A tryptophan sits in a helix just ahead of a short, largely hydrophobic loop in the target, a polymerase beta nucleotidyltransferase domain-containing protein from Gammaproteobacteria. The binder is a nanobody of 122 residues. Every structure and binding effect described here is computed, and none is measured in a laboratory.

Target sequence: MKEMIPERVKTIVKVISTEFNHRFQGKANLIWFGSWIKGNAYPQSDIDLAIEYNEELNSQDLTHFRNWLDDFPTLYRIDLVDMKSASDLLKQEIKRYGQRL

Starting nanobody: QVQLQESGGGLVQAGGSLRLSCAKSGRIFIYLNVGWFRQAPGKEREFVAAINSNGDKTNYADSVKGRFTILRDKGMNTAYLQMNSLEPEDTAVYYCAASADDIAENTEKPFWGQGTQVTVSS

Backbone model:
């Protein structure tokens, strides 16, 4: 049975991950997790993303990316989780189900 | 802040043509759906035309079908509205909009241009 992630959602995630990788290539990874990945999303479910660090990021650069993401032109709510501050349960959820972008 | 750059507006006689351009620097524009809206004085902003990111699906308001064509050039990060057979009723400020969502439905949070005046004299 084919997974039913809308092309619109796939496009949004692709654009965001492309911009993230341009700004932080090699220093961090973006992970897609949550209901879309688990297959239990509603059509307007949030898009849940997490930052996995390979090294410490410049805090200004991270703030600039968060501002860019906040202004991204979509009605979907996009949650960006910092893995360093996430609870152990959330880290395990992301590790178990997440898809590195 | 304004994130789209519009150009091509101006004054034209009825029956004439204009071509509007909408551009954005950077790497994300090619992934966005693009549309045009217009607003005449004292009227609500109305949808004119939209084209999806792939360039293969277009949508037009009934009032412009057959006269206007929306196009995009992926290599130039640019979208165009070719307006032919212009009528005085087409006089308005034309706004470019871009969004990852369906452009006709996402009027709340798209990128917008500042608008370009189109004036059609009789």
């Amino acid at each position: 049975m084919k997974e039913m992630i809308p092309e619109r959602v796939k496009t949004i995630v692709k654009v965001i991950s492309t911009e993230f990788n341009h700004r932080f290539q090699g220093k961090a990874n973006l992970i897609w997790f949550g209901s879309w990945i688990k297959g239990n999303a509603y059509p307007q479910s949030d898009i849940d993303l997490a930052i996995e660090y390979n090294e410490e990021l410049n805090s200004q650069d991270l703030t600039h990316f968060r501002n860019w993401l906040d202004d991204f032109p979509t009605l979907y709510r996009i949650d960006l989780v910092d893995m360093k501050s996430a609870s152990d349960l959330l880290k395990q959820e992301i590790k178990r189900y997440g898809q590195r972008l | 802040q304004v994130q789209l750059q519009e150009s091509g507006g101006g004054l034209v006689q009825a029956g004439g043509s204009l071509r509007l351009s909408c551009a954005k620097s950077g790497r994300i524009f090619i992934y966005l759906n693009v549309g045009w809206f217009r607003q005449a004085p004292g009227k609500e902003r109305e949808f004119v035309a939209a084209i999806n990111s792939n360039g293969d699906k277009t949508n037009y308001a009934d009032s412009v079908k057959g006269r206007f064509t929306i196009l995009r050039d992926k290599g130039m990060n640019t979208a165009y509205l070719q307006m032919n057979s212009l009528e005085p009723e087409d006089t308005a400020v034309y706004y470019c909009a871009a969004s990852a969502d369906d452009i006709a439905e996402n009027t709340e949070k798209p990128f917008w241009g500042q608008g370009t005046q189109v004036t059609v004299s009789s």

Numbering runs sequentially along each chain, with no antibody scheme. Mutations are always in the binder, and each design is built on and compared with the running best, initially the starting nanobody.

## Design 1: I28M and K109Q

The starting nanobody has no reliable placement on the target, so its residues have no assignable contacts. What follows from I28M in CDR1 and K109Q in CDR3?

The pair is predicted to be deleterious. A more flexible hydrophobe and one less positive charge leave the placement uncertain.

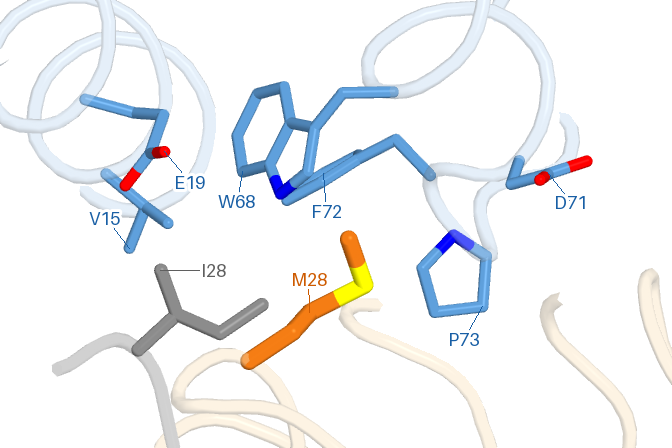
I28M near target W68, F72 and P73, with the old side chain gray, the new one orange and target residues blue. Dashes in these pictures mark polar contacts in a single prediction; the discussion ignores those that don't recur across predictions.

## Design 2: N106Y and F111L

Neither CDR3 position has a known partner yet. How do N106Y and F111L fare, adding one aromatic ring and removing another?

They are predicted to be damaging. The binder remains unplaced, so contacts offer no explanation.

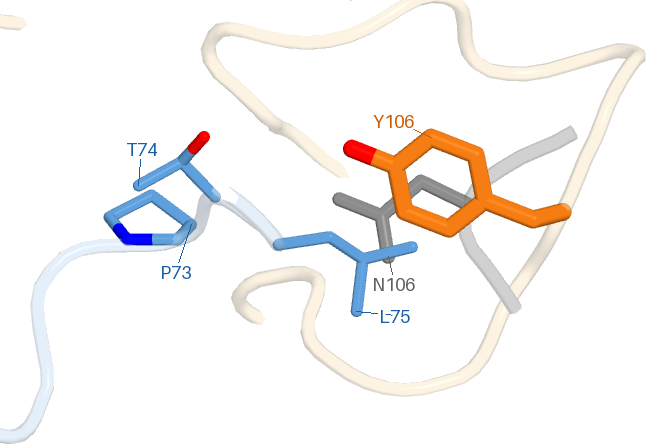
N106Y near target P73, T74 and L75.

## Design 3: I28F and L32M

What if two CDR1 hydrophobes, both without defined contacts, are reshaped by I28F and L32M?

This is predicted to be deleterious. Neither the ring nor the flexible chain comes with a trustworthy interface.

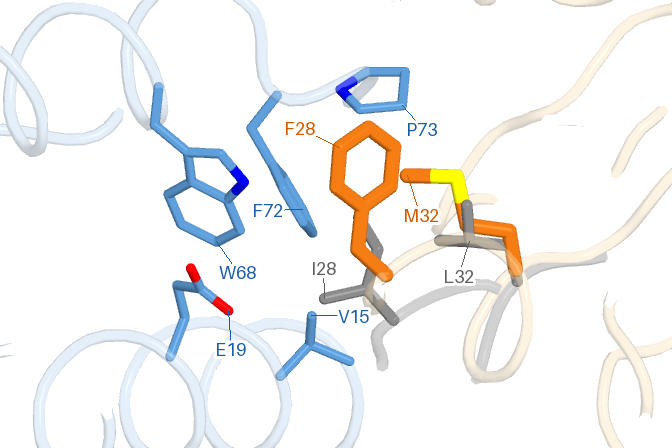
I28F and L32M near target V15, W68, F72 and P73.

## Design 4: R27L and Y31V

R27L and Y31V make CDR1 greasier at two positions with no established partners. What is the effect?

It is predicted to be damaging. Both side chains lose their hydrogen-bonding groups, but without a dependable complex the cause is unknown.

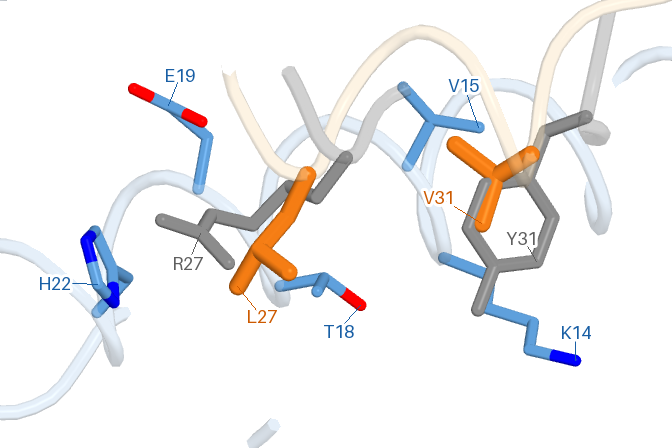
R27L and Y31V near target V15, T18, E19 and H22.

## Design 5: Y31R and A100K

What does added positive charge do, through Y31R in CDR1 and A100K in CDR3, where contacts are still undefined?

The combination is predicted to be deleterious, and no clear binding mode appears.

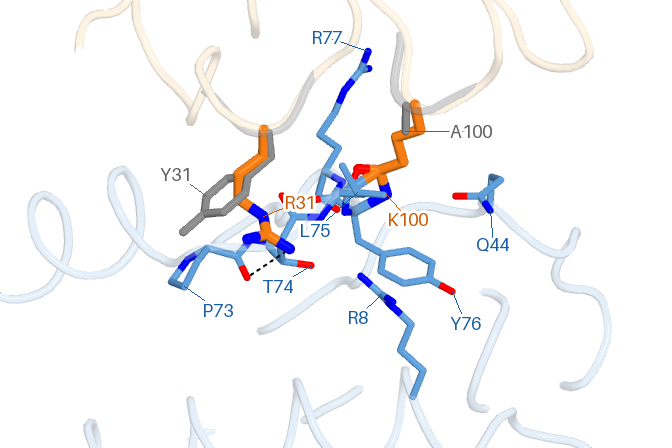
Y31R and A100K with target R8, P73, T74 and L75.

## Design 6: N106Y and K109Y

N106Y and K109Y replace two polar CDR3 residues of unknown role. How does the target receive a pair of tyrosines?

They are predicted to be damaging. Tyrosine is common in antibody interfaces, yet these leave the binder unsettled. The starting nanobody remains the running best.

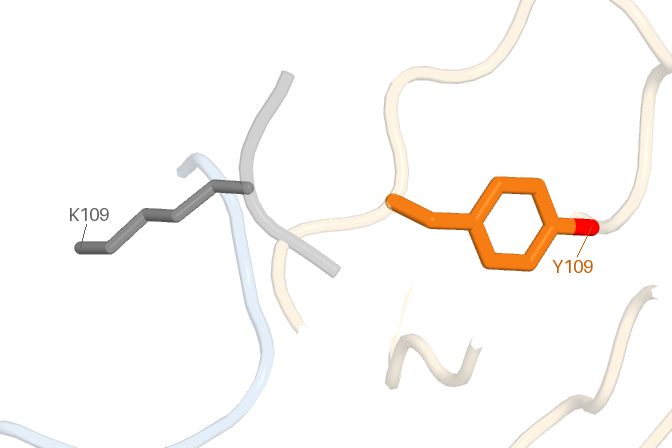
K109Y, with no target residue close enough to be drawn.

## Design 7: N33D and F111H

N33D adds an acid to CDR1, and F111H makes a CDR3 ring polar. Neither old residue has assignable contacts. What results?

The pair is predicted to be strongly beneficial and becomes the running best. The binder now has a defined position. Its D33 forms a salt bridge with target R8, while its H111 hydrogen-bonds to the side chain and backbone of target D71 and rests against target P73. Asparagine lacks that charge and phenylalanine cannot donate such bonds, so either mutation could be anchoring the complex.

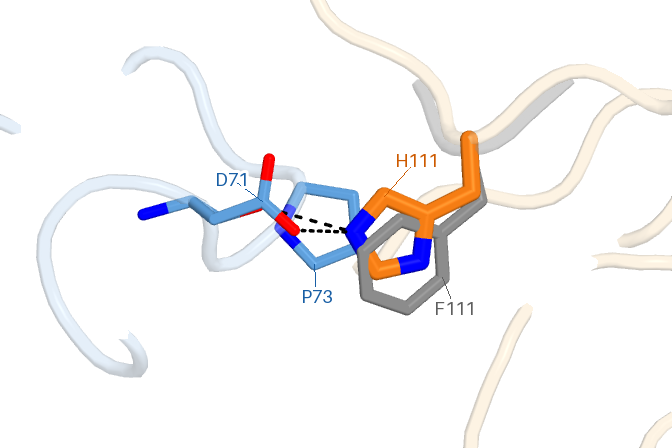
F111H beside target D71 and P73.

## Design 8: I28M, A104P and K109Q

Binder I28 lies against target V15, W68 and F72. Binder K109 hydrogen-bonds to the backbone of target D70 and F72, and binder A104 has no lasting contact. What do I28M, A104P and K109Q do here?

Together they are predicted to be severely damaging, and the placement becomes uncertain again. Losing the lysine's bonds may matter, though altered packing or a stiffer CDR3 could too.

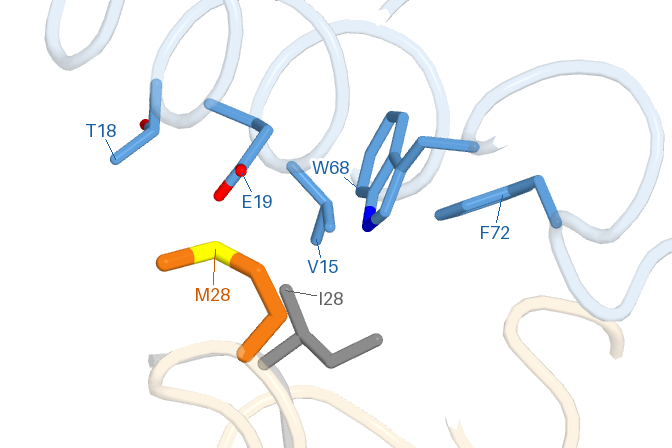
I28M near target V15, W68 and F72.

## Design 9: I28M and K109Q

What about I28M and K109Q without the proline, given the same hydrophobic contacts of binder I28 and backbone bonds of binder K109?

This too is predicted to be strongly deleterious, with no dependable interface. The proline is therefore unnecessary for the loss. In this background, at least one of the old side chains appears important.

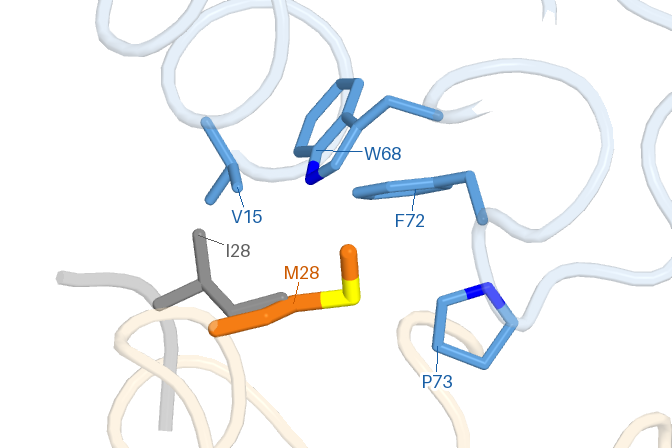
I28M near target V15, W68, F72 and P73.

## Design 10: N54S and P110A

Binder N54, in CDR2, has no persistent target contact, and binder P110, in CDR3, only grazes target P73. What comes of N54S and P110A?

They are predicted to be advantageous and are carried forward. The new residues touch no more than the old, but binder E108 gains contact with target L75, and binder K109 with target P73 and T74. Removing proline may let CDR3 settle along the target loop, although the serine's share cannot be separated.

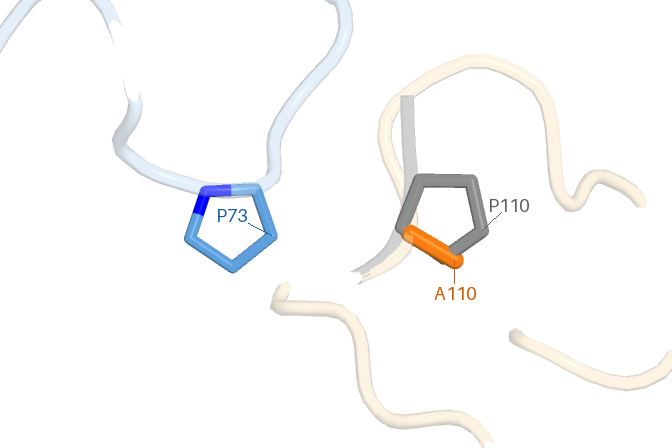
P110A beside target P73.

## Design 11: D33N and H111F

Binder D33 pairs with target R8, and binder H111 bonds to target D71 and touches P73. What happens when D33N and H111F restore the original residues?

The reversal is predicted to be highly damaging. The asparagine makes no stable contact, and the phenylalanine keeps only target P73. Binder I28 also loses target F72, and binder A100 its backbone bond to target R8. The polar pair seems to hold neighbouring contacts in register.

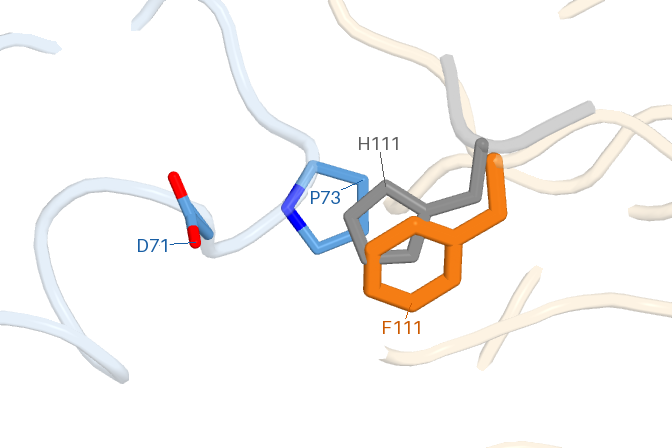
H111F beside target D71 and P73.

## Design 12: S53W and E105V

Neither binder S53 in CDR2 nor E105 in CDR3 touches the target consistently. How do the more hydrophobic S53W and E105V fare?

They are predicted to be deleterious. The tryptophan reaches target T11, while the valine finds no regular partner. The contacts do not explain the decline, but an added contact evidently guarantees no gain.

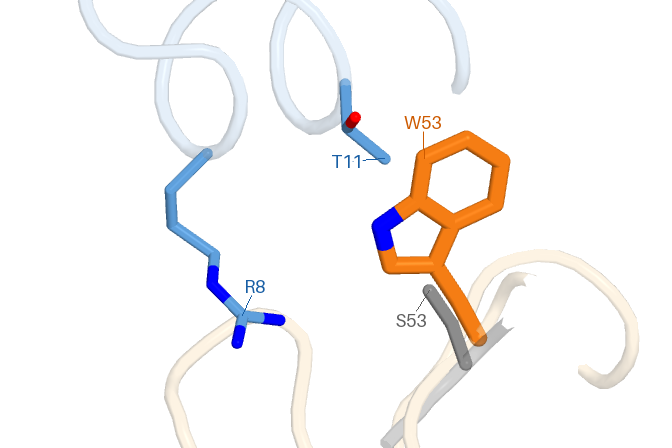
S53W near target R8 and T11.

## Design 13: I28M, A104P and K109Q

Binder I28 still meets target V15, W68 and F72, and binder A104 remains free, but binder K109 now lies along target P73, T74 and L75. What do I28M, A104P and K109Q do in this setting?

Here they are predicted to be beneficial, giving a new running best. Binder M28 gives up target V15, keeps W68 and F72, and adds D71 and P73. Binder Q109 keeps the lysine's contacts, and P104 makes no lasting ones. Elsewhere, binder R27 gains contact with target E19 and a backbone bond to target W68, and binder Y31 reaches target T18, while binder A100 loses target I12.

Only N54S and P110A distinguish this from design 8. With them, the lysine no longer makes its backbone bonds, which may be why it can now be replaced.

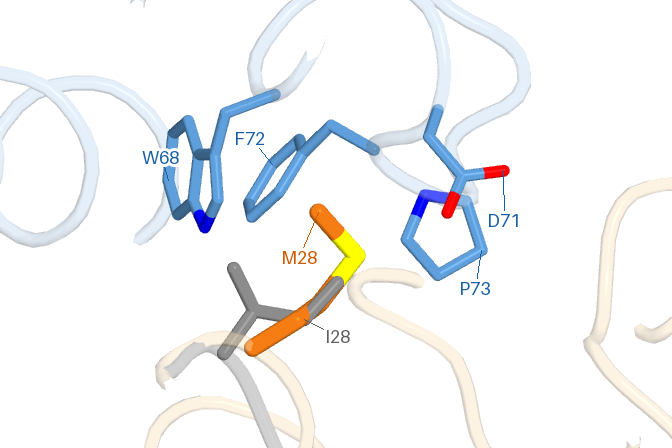
I28M beside target W68, D71, F72 and P73.

## Design 14: L32Y and A110R

Binder L32 rests on target P73, which binder A110 merely brushes. What is the effect of enlarging both with L32Y and A110R?

It is predicted to be strongly deleterious, and the binder can no longer be placed reliably. There may be too little room around the target proline for one or both side chains.

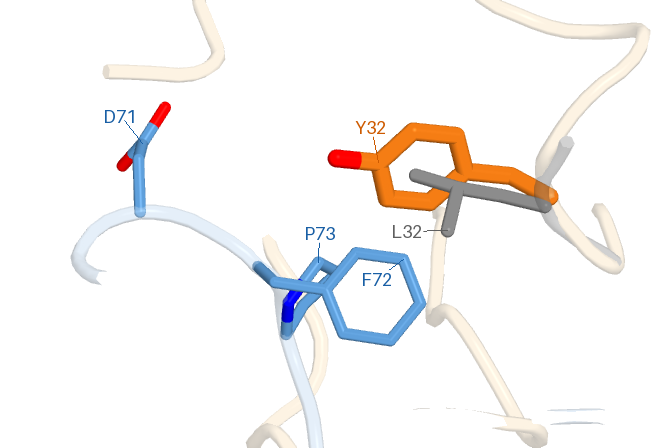
L32Y near target D71, F72 and P73.

## Design 15: M28I and D33N

Binder M28 contacts target W68, D71, F72 and P73, and binder D33 pairs with target R8. What follows from M28I and D33N?

The pair is predicted to be severely damaging. Isoleucine keeps the methionine's partners, but the salt bridge disappears and binder Y31 loses target T18. As in design 11, the missing charge is a likely cause, although D33N is not tested alone.

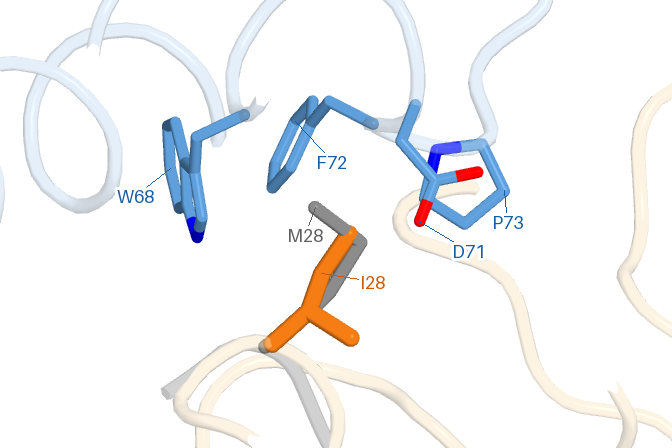
M28I beside target W68, D71, F72 and P73.

## Design 16: S99I and A100M

Binder S99 hydrogen-bonds to the backbone of target P73. Binder A100 touches target F72 and uses its own backbone to bond with target R8 and the P73 backbone. How do S99I and A100M fare?

They are predicted to be highly deleterious, leaving no credible placement. Backbone bonds need a close approach, which bulkier side chains probably obstruct, and isoleucine lacks serine's hydroxyl.

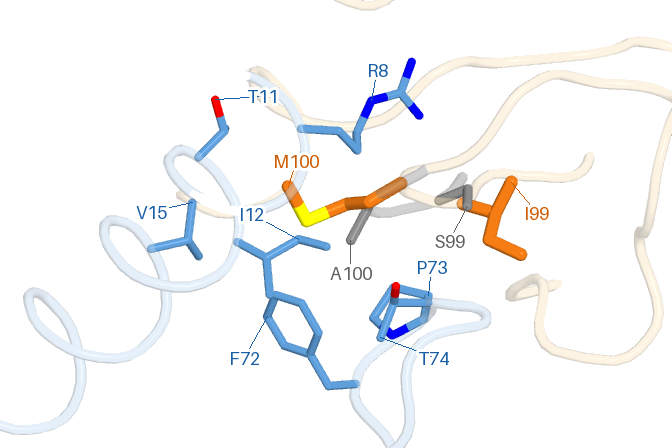
S99I and A100M near target R8, I12, F72 and P73.

## Design 17: Y31L, S99M and H111Y

Binder Y31 lies across target V15, T18, E19 and W68, hydrogen-bonding to E19. Binder S99 and H111 bond to the backbone of target P73 and D71, respectively. What do Y31L, S99M and H111Y do?

The set is predicted to be strongly damaging, and the interface becomes uncertain. Each mutation removes or relocates a hydrogen-bonding group, so any could be responsible.

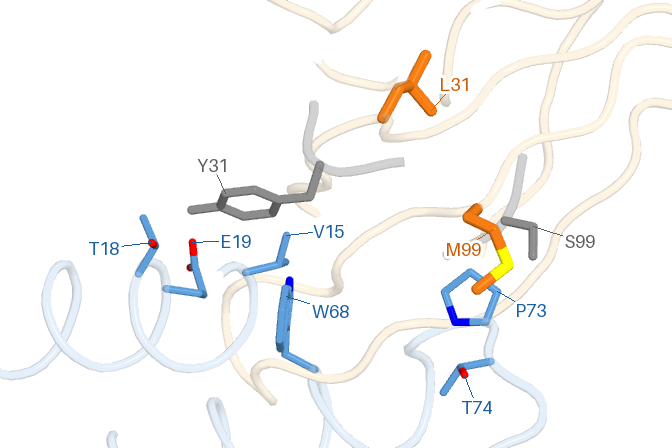
Y31L and S99M near target V15, E19, W68 and P73.

## Design 18: R27S and D33H

Binder R27 forms a salt bridge with target E19, touches target H22 and bonds through its backbone to target W68. Binder D33 pairs with target R8. What results from R27S and D33H?

They are predicted to be severely deleterious, with the binder's position in doubt. Serine is short and neutral, and histidine offers no negative charge, so lost charge pairing is a plausible reason.

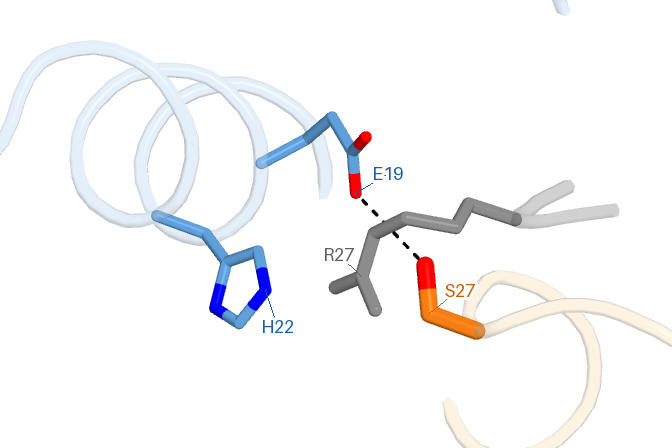
R27S near target E19 and H22.

## Design 19: R27N and D101Y

Binder R27 still pairs with target E19. Binder D101 fits against target T74 and L75, hydrogen-bonding to T74 and the L75 backbone. What comes of R27N and D101Y?

The outcome is predicted to be highly damaging, and no reliable complex remains. Asparagine cannot form the salt bridge, and tyrosine probably cannot reproduce aspartate's compact bonding geometry.

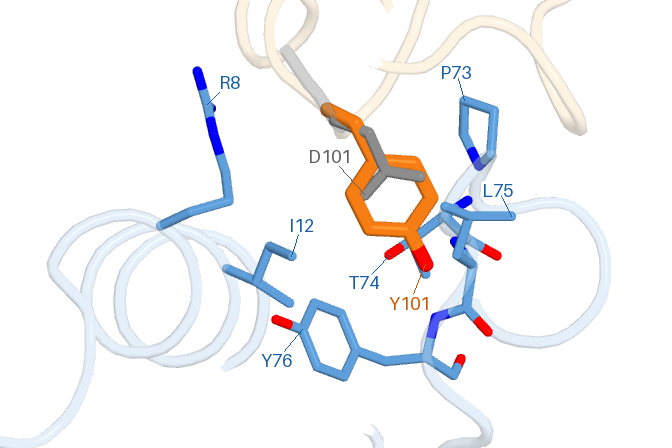
D101Y near target P73, T74, L75 and Y76.

## What the target wants

The overall best is design 13, carrying I28M, N33D, N54S, A104P, K109Q, P110A and F111H. It is predicted to bind far better than the start, with a confidently modelled interface.

Final nanobody: QVQLQESGGGLVQAGGSLRLSCAKSGRMFIYLDVGWFRQAPGKEREFVAAINSSGDKTNYADSVKGRFTILRDKGMNTAYLQMNSLEPEDTAVYYCAASADDIPENTEQAHWGQGTQVTVSS

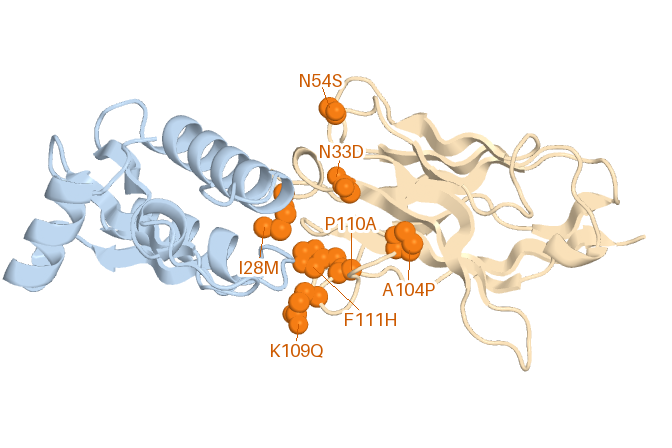
The whole final complex, with the target pale blue, the binder pale orange and side chains differing from the start as orange spheres.

The predictions favor complementary charges on the target's helical surface: aspartates at binder 33 and 102 for target R8, and arginine at binder 27 for target E19. Around target W68 and F72 they favor a hydrophobe at binder 28, with tyrosine at binder 31 combining packing against W68 with a hydrogen bond to target E19.

Along the target loop from D71 to L75, they favor close fit and hydrogen bonding: serine at binder 99, alanine at 100, aspartate at 101 and histidine at 111. Leucine at binder 32 and alanine at 110 border target P73, while binder N106, E108 and Q109 cover target L75.

They disfavor removing the paired charges, adding bulk around target P73 and trading hydrogen-bonding groups for hydrophobic ones. Methionine at binder 28 and glutamine at 109 are favored only alongside the other retained mutations. Because every design changes several residues, these preferences are firmer for combinations than for any single position.